# Reading a nanobody interface on glutathione peroxidase

The surface this nanobody covers on glutathione peroxidase from Polaromonas is made mostly of strands and loops, with hydrophobic side chains lying among charged ones. All three of the binder's CDR loops reach it.

Target sequence: MNETPQIPPLPDRLSIDPRSPYHMAAVFEHDVCIRLKDKERLDVYEYCISEGWVKVPAGKSLDRKGYPLLIKLTGKVEAFYR

Starting nanobody: EVQLVESGGGLVQAGGSLGLSCSASGLPVRFLLMGWYRQAPGKQREFVARIGIFGGTDYADTVKGRFTISRDNAKNTVYLQMNSLKPEDTAVYYCSSDTQDDVGYWGQGTLVTVSS

Here is the predicted structure of the unmutated complex.
């Protein structure tokens, strides 16, 4: 009997990038809402609650795998399932 | 290069429903901030709906409760379901991929006409 919970707890740090050690595929089976400084952001690719930042696109530039180049924005971070 | 192609526009009577599709190429839609904008004749292009990288959604107040944005990652397609349509919803609808603060890519647009 080794099934994980149906909805895993949201981690302190989470990335959409499957190459990242902070990627958790099971979380992305669900929709996740992110706030930075109490304002919802829809363009978050990675967050860290304890360190207080999110990473968002730095414009239209893409890497070779088609992912946007990212910049870090600092502030209070909240994450929750929709 | 990301390319976006809208479809599903047409003529519909007020009170009716219409579903729009946006097929993407060049990147999986699951990794893009996808949205819909619209432009009526003589007016500026306005935000309609968007679906976030992690799956959150946002809607313009004028469409909230009537329109639903959704995503099918397997088909690399984003949808806009439009219910309870009004003549003021008449516009060219554009699929977009953007940052929250700026739009990076646009489709060609699909015309929706709502008759009274």
């Amino acid at each position: 009997m080794n099934e994980t919970p149906q909805i895993p707890p949201l981690p302190d740090r989470l990335s959409i990038d499957p190459r990242s050690p902070y990627h958790m595929a099971a979380v992305f089976e669900h929709d996740v809402c992110i706030r930075l400084k109490d304002k919802e952001r829809l363009d978050v690719y990675e967050y860290c609650i304890s360190e207080g930042w999110v990473k968002v696109p730095a414009g239209k530039s893409l890497d070779r795998k088609g992912y946007p180049l990212l910049i870090k924005l600092t502030g209070k971070v909240e994450a929750f399932y929709r | 290069e990301v390319q976006l192609v809208e479809s599903g526009g047409g003529l519909v009577q007020a009170g009716g429903s219409l579903g729009l599709s946006c097929s993407a190429s060049g990147l999986p839609v699951r990794f893009l901030l996808m949205g819909w904008y619209r432009q009526a004749p003589g007016k500026q292009r306005e935000f309609v709906a968007r679906i976030g990288i992690f799956g959150g959604t946002d809607y313009a107040d004028t469409v909230k409760g009537r329109f639903t944005i959704s995503r099918d990652n397997a088909k690399n397609t984003v949808y806009l379901q439009m219910n309870s349509l009004k003549p003021e919803d008449t516009a060219v609808y554009y699929c977009s991929s953007d940052t929250q603060d700026d739009v990076g890519y646009w489709g060609q647009g699909t015309l929706v006409t709502v008759s009274s």

Structures and outcomes here are computed, not measured, so every verdict on binding is a prediction from a modeled interface. Numbering runs sequentially along each chain, without an antibody scheme. Each variant is built on and compared with the incumbent, the best design so far.

## CDR2 and its neighbors in CDR1 and CDR3

What does G56A+T57R do in CDR2? The binder's G56 only grazes target V32, C33, E40, L42 and R82, and T57 grazes the last two. Computed binding goes up, and this variant becomes the incumbent. R57 forms a salt bridge with target D31, while A56 still makes only light contact. Elsewhere, binder F31 and I53 gain target P68 and P57 respectively, and binder L27 leaves target G66. Either replacement could be responsible.

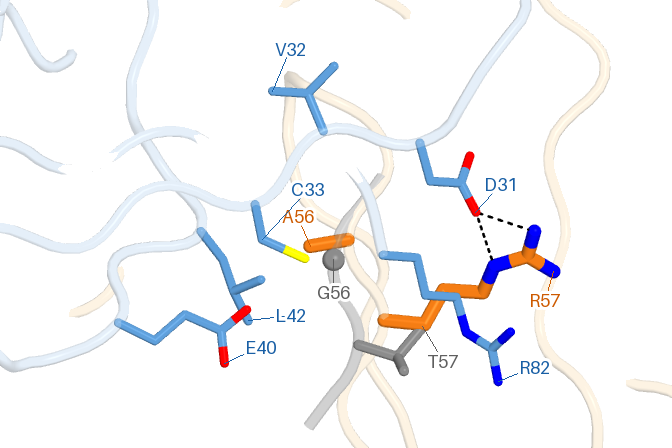
G56A+T57R near target D31, C33 and L42, with old side chains gray, new ones orange and target residues blue. Here and below, any dashes link polar atoms that lie close in one sampled model; the text counts only contacts that most of the models share.

How does F31K+G55R fare? F31 in CDR1 rests against target I16, P18, Y45, Y67 and P68, while G55 in CDR2 just brushes target D31. The pair is predicted to be very harmful. K31 hydrogen-bonds to target Y45 and K65, but of the ring's nonpolar contacts it keeps only Y67. R55 gains a salt bridge to target D31 and bonds to the backbone of F28 and E29. These polar gains may not repay the lost aromatic packing, though neither replacement is isolated.

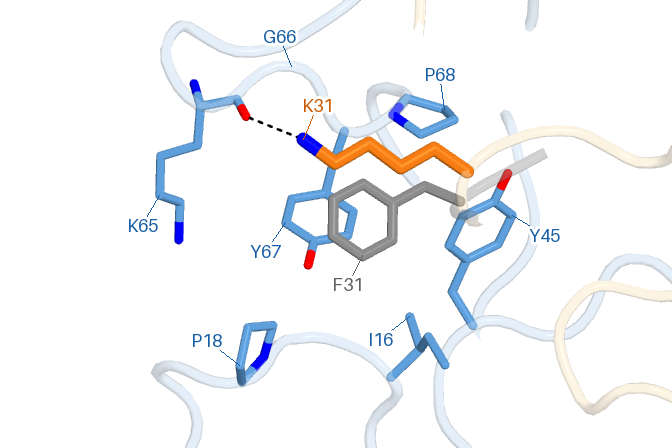
F31K beside target I16, P18, Y45, Y67 and P68.

What follows from Q100N in CDR3? The glutamine hydrogen-bonds to the backbone of target E40 and L42 and lies against R41. Computed binding goes down. N100 loses both bonds and only skims the target, probably because an amide one carbon shorter falls short in this pose.

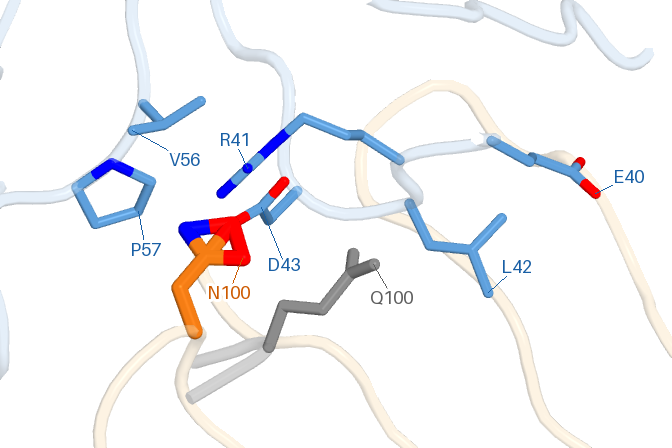
Q100N with target E40, R41, L42 and D43.

What happens with G52I+G55R? These CDR2 glycines make slight contact with target L42 and D31, respectively. Predicted binding falls sharply. The model cannot place the binder reliably, so there are no new contacts to interpret. The loop may need the room or backbone freedom that glycine provides at one or both positions.

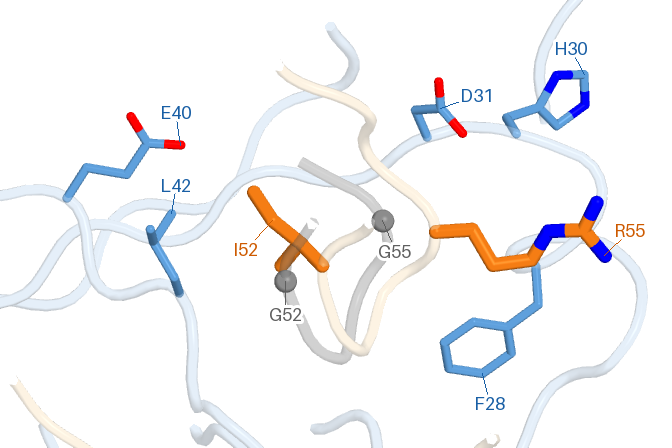
G52I+G55R near target F28, D31 and L42.

And G55D on its own? The glycine again starts at the edge of target D31. The replacement is predicted to be strongly harmful. D55 presses against that aspartate, bringing two negative charges together. Repulsion is plausible, but both variants carrying the positive R55 also do badly, so losing glycine may itself be costly.

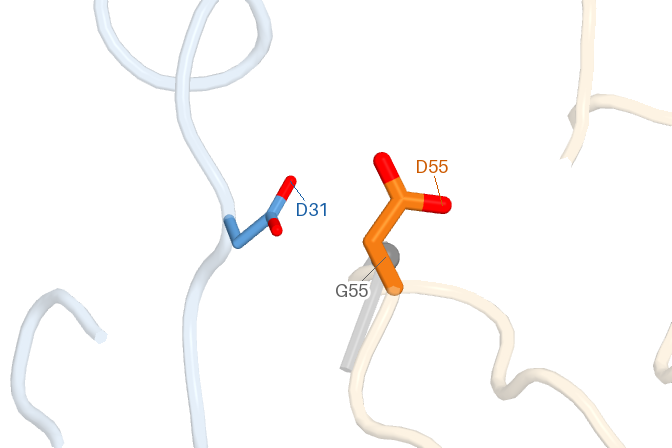
G55D next to target D31.

What comes of G52A+F54Y? Binder G52 grazes target L42. Binder F54 fills a hydrophobic pocket formed by target L14, I16, F28, V32, I34, V44, Y45 and Y47, and shares a backbone hydrogen bond with V32. Computed binding goes down. A52 now leans on target L42, and Y54 bonds to the backbone of L14 and Y45 but loses I16. Neighboring I53 loses target V44 and P57. Either the hydroxyl or the added methyl could be unsettling a close fit.

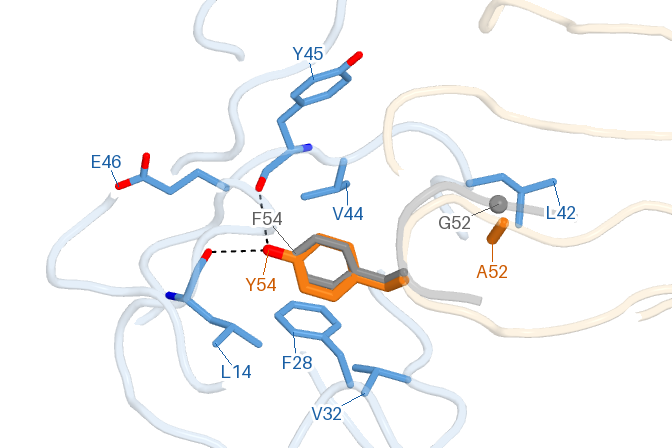
G52A+F54Y among target L14, F28, V32, L42 and Y45.

What is the effect of L32R in CDR1? The leucine has no lasting contact with the target. The replacement is predicted to be helpful and joins the incumbent. R32 hydrogen-bonds to the backbone of target G59, and binder Q100 gains contact with target D43. Arginine's length and hydrogen-bond donors probably let it reach a backbone carbonyl that leucine cannot use.

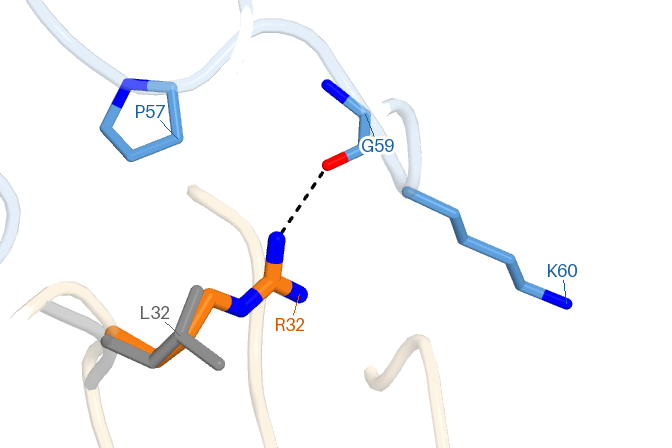
L32R near target P57, G59 and K60.

What does the reversion R57T do? The binder's arginine holds the salt bridge to target D31. Computed binding is essentially unchanged, and the incumbent keeps R57. T57 loses the bridge and only brushes target R82. The bridge therefore seems to add little, which points indirectly to A56, by now resting against target C33, as the source of the earlier gain.

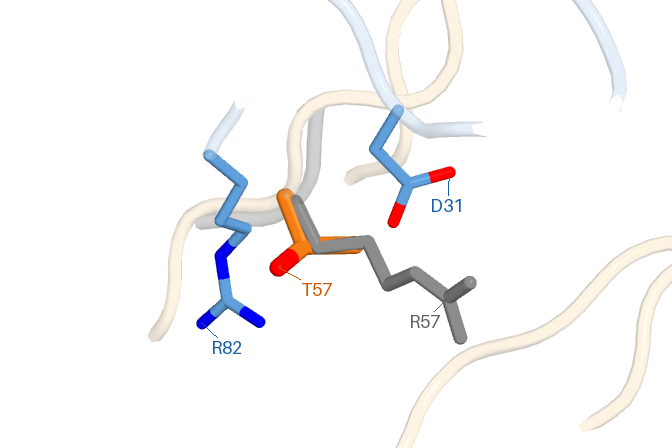
R57T with target D31 and R82.

How does the pocket respond to F54H? The binder's phenylalanine touches the whole hydrophobic lining, from target L14 to Y47. Computed binding goes down steeply. H54 keeps the backbone bond to target V32 and adds a bond to the backbone of V44, but loses I16, Y45 and Y47. Binder A56 also leaves target C33. A smaller, more polar ring probably fills this pocket poorly and pays a price for shedding water.

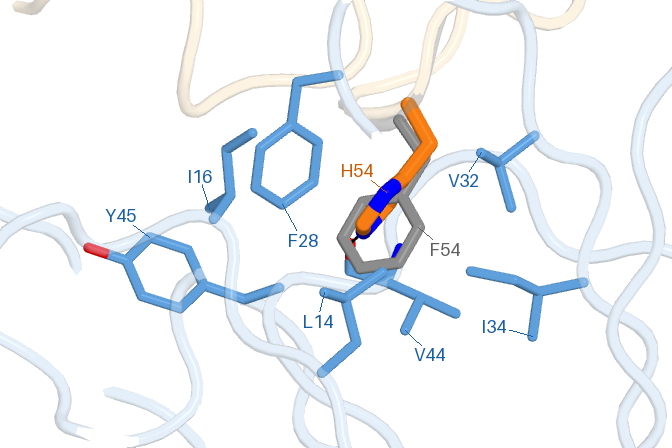
F54H among target L14, I16, F28, V32, I34, V44 and Y45.

## CDR3 and the target's loops

What does G104D do in CDR3? The glycine's backbone hydrogen-bonds to target K60. The replacement is predicted to be harmless, with no gain, and is not carried forward. D104 lies against the lysine without forming a salt bridge, and the backbone bond disappears. One modest contact seems to substitute for another.

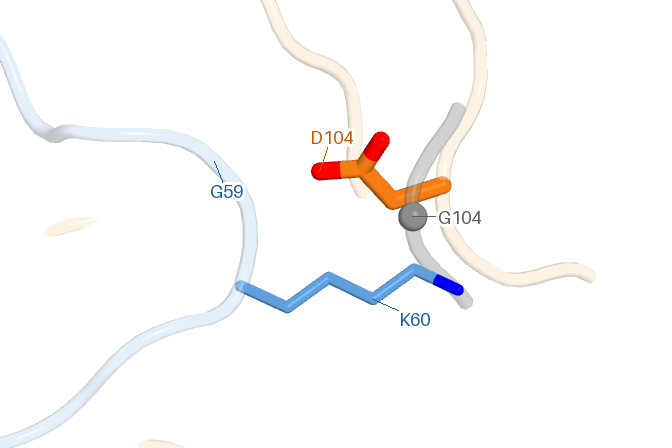
G104D beside target G59 and K60.

What does Q100N do now that the binder carries R32? In this incumbent, Q100 rests against target R41 and D43, without the backbone bonds seen earlier. Computed binding holds about level, and Q100 stays. N100 touches target D43 and bonds to the backbone of L42. Here the shorter amide finds a partner and has less to lose, which may explain why the same replacement fares differently in two backgrounds.

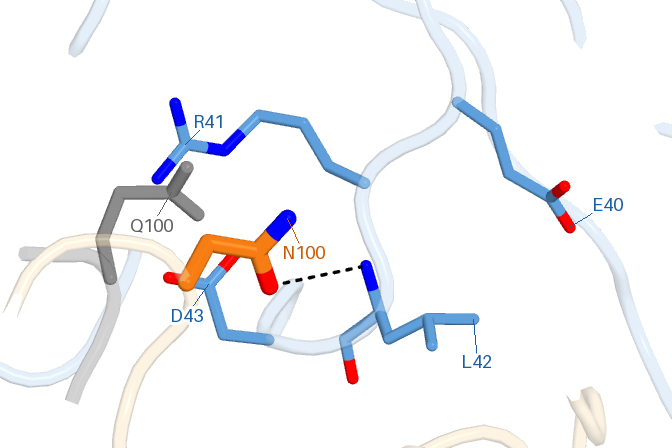
Q100N near target R41, L42 and D43.

What about L33V in CDR1? The binder's leucine sits against target L42. The change is predicted to be neutral, so the incumbent stands. V33 keeps that contact and adds target D43, which binder Q100 loses. A smaller aliphatic side chain apparently does the same job.

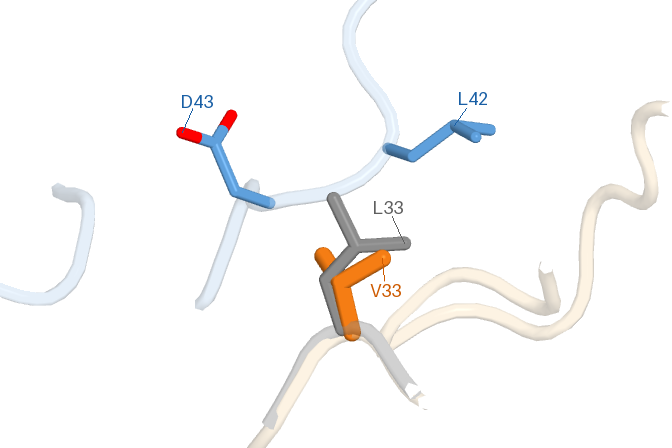
L33V against target L42 and D43.

How does T99Q+Q100G turn out in CDR3? T99 contacts target G59, and Q100 contacts target R41 and D43. The model predicts serious harm. Q99 only skims the target, and G100 makes no lasting contact. In CDR1, R32 loses its bond to target G59 and F31 loses target P68. The two loops may support each other, though the damage cannot be assigned to either replacement.

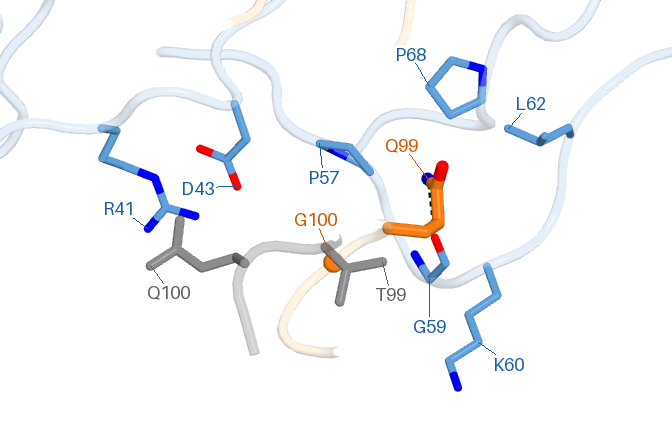
T99Q+Q100G near target R41, D43, P57 and G59.

What results from G104L? The binder's glycine again offers just its backbone bond to target K60. Computed binding goes up, and this variant takes over as the incumbent. L104 gives up that bond and settles against both G59 and K60 of the target. Lysine has a long hydrocarbon stem, and leucine probably covers it and the adjoining backbone better than glycine or aspartate can.

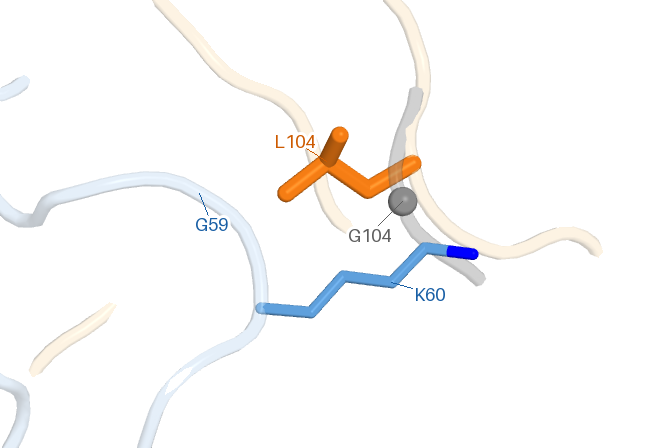
G104L beside target G59 and K60.

## Around the edges of the interface

What does G52W do in CDR2? The glycine has only a glancing contact with target L42. The replacement is predicted to be harmful. W52 spreads over target C33, E40, R41 and L42, and binder D58 gains a salt bridge with target R82. However, F54 loses its backbone bond to target V32, A56 leaves target C33, and L104 leaves target G59. The large ring seems to gain its contacts by displacing more valuable ones.

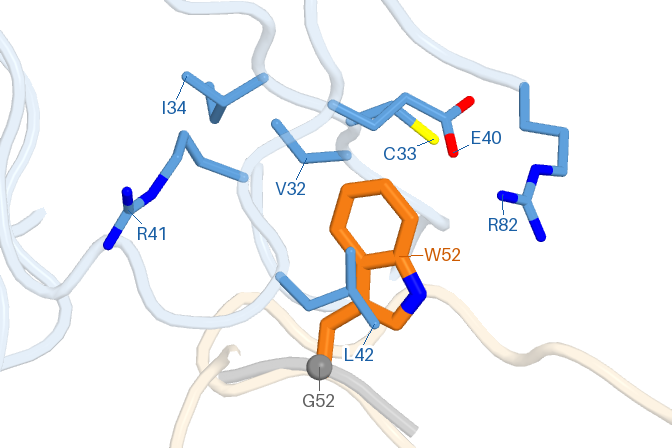
G52W near target V32, C33, E40, R41 and L42.

How does Y105D in CDR3 compare? The tyrosine lies against target K60. Computed binding hardly moves, and Y105 is retained. D105 forms a salt bridge with the lysine, while binder P28 loses target G66. The charge pair, probably exposed to water, seems worth about as much as the packing it replaces.

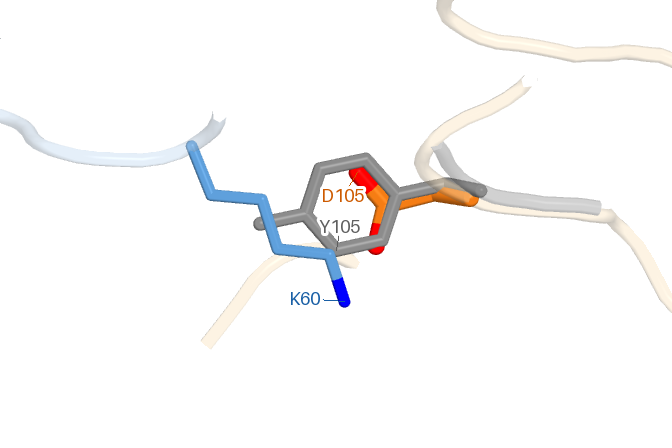
Y105D next to target K60.

What is the result of G26F+R32E in CDR1? G26 brushes target L62, and R32 bonds to the backbone of target G59. Computed binding goes down, leaving the incumbent in place. Neither new side chain holds a steady contact, and binder F31 loses target Y67 and P68. Glutamate cannot donate a hydrogen bond to a carbonyl as arginine does, which fits the decline, although F26 may contribute too.

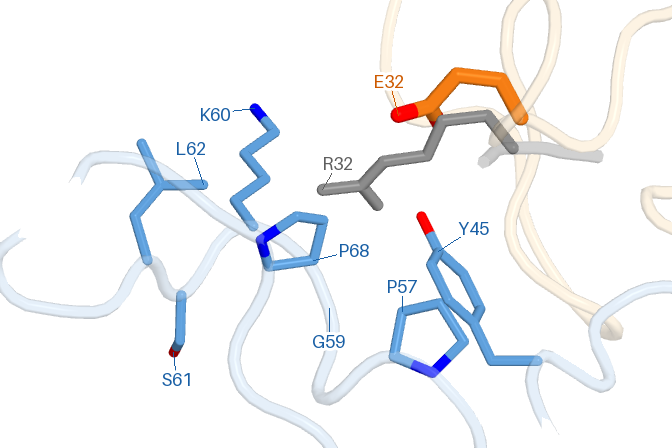
R32E near target P57, G59 and K60.

## The assembled interface

The best design overall carries L32R+G56A+T57R+G104L. It has a confidently modeled interface and is predicted to bind far better than the starting nanobody.

Final sequence: EVQLVESGGGLVQAGGSLGLSCSASGLPVRFRLMGWYRQAPGKQREFVARIGIFGARDYADTVKGRFTISRDNAKNTVYLQMNSLKPEDTAVYYCSSDTQDDVLYWGQGTLVTVSS

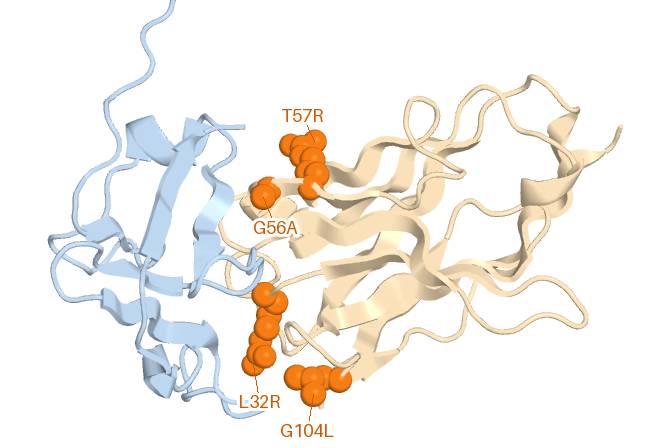
The final complex, with the target pale blue, the binder pale orange and side chains that differ from the start as orange spheres.

## What this target wants from a binder

The predictions favor a hydrophobic center: phenylalanine at binder position 54 in the pocket around target F28, V32 and I34, with I53 beside it bonding to the backbone of target L42. They also favor keeping F31 against target I16, P18, Y45, Y67 and P68, though it is only replaced as part of a pair.

Around that center, the modeled gains come from arginine at binder position 32, reaching the backbone of target G59, and leucine at 104, covering target G59 and K60. Alanine at 56 probably helps too. Binder position 100 does best with an amide, glutamine being the safer choice, and 33 accepts leucine or valine.

The predictions argue against a more polar ring at binder position 54 and against replacing the glycines at 52 and 55, since every variant that does so fares worse. Salt bridges from binder positions 57 and 105 to target D31 and K60 make little computed difference, so neither is likely to justify disturbing the nonpolar packing or the backbone hydrogen bonds.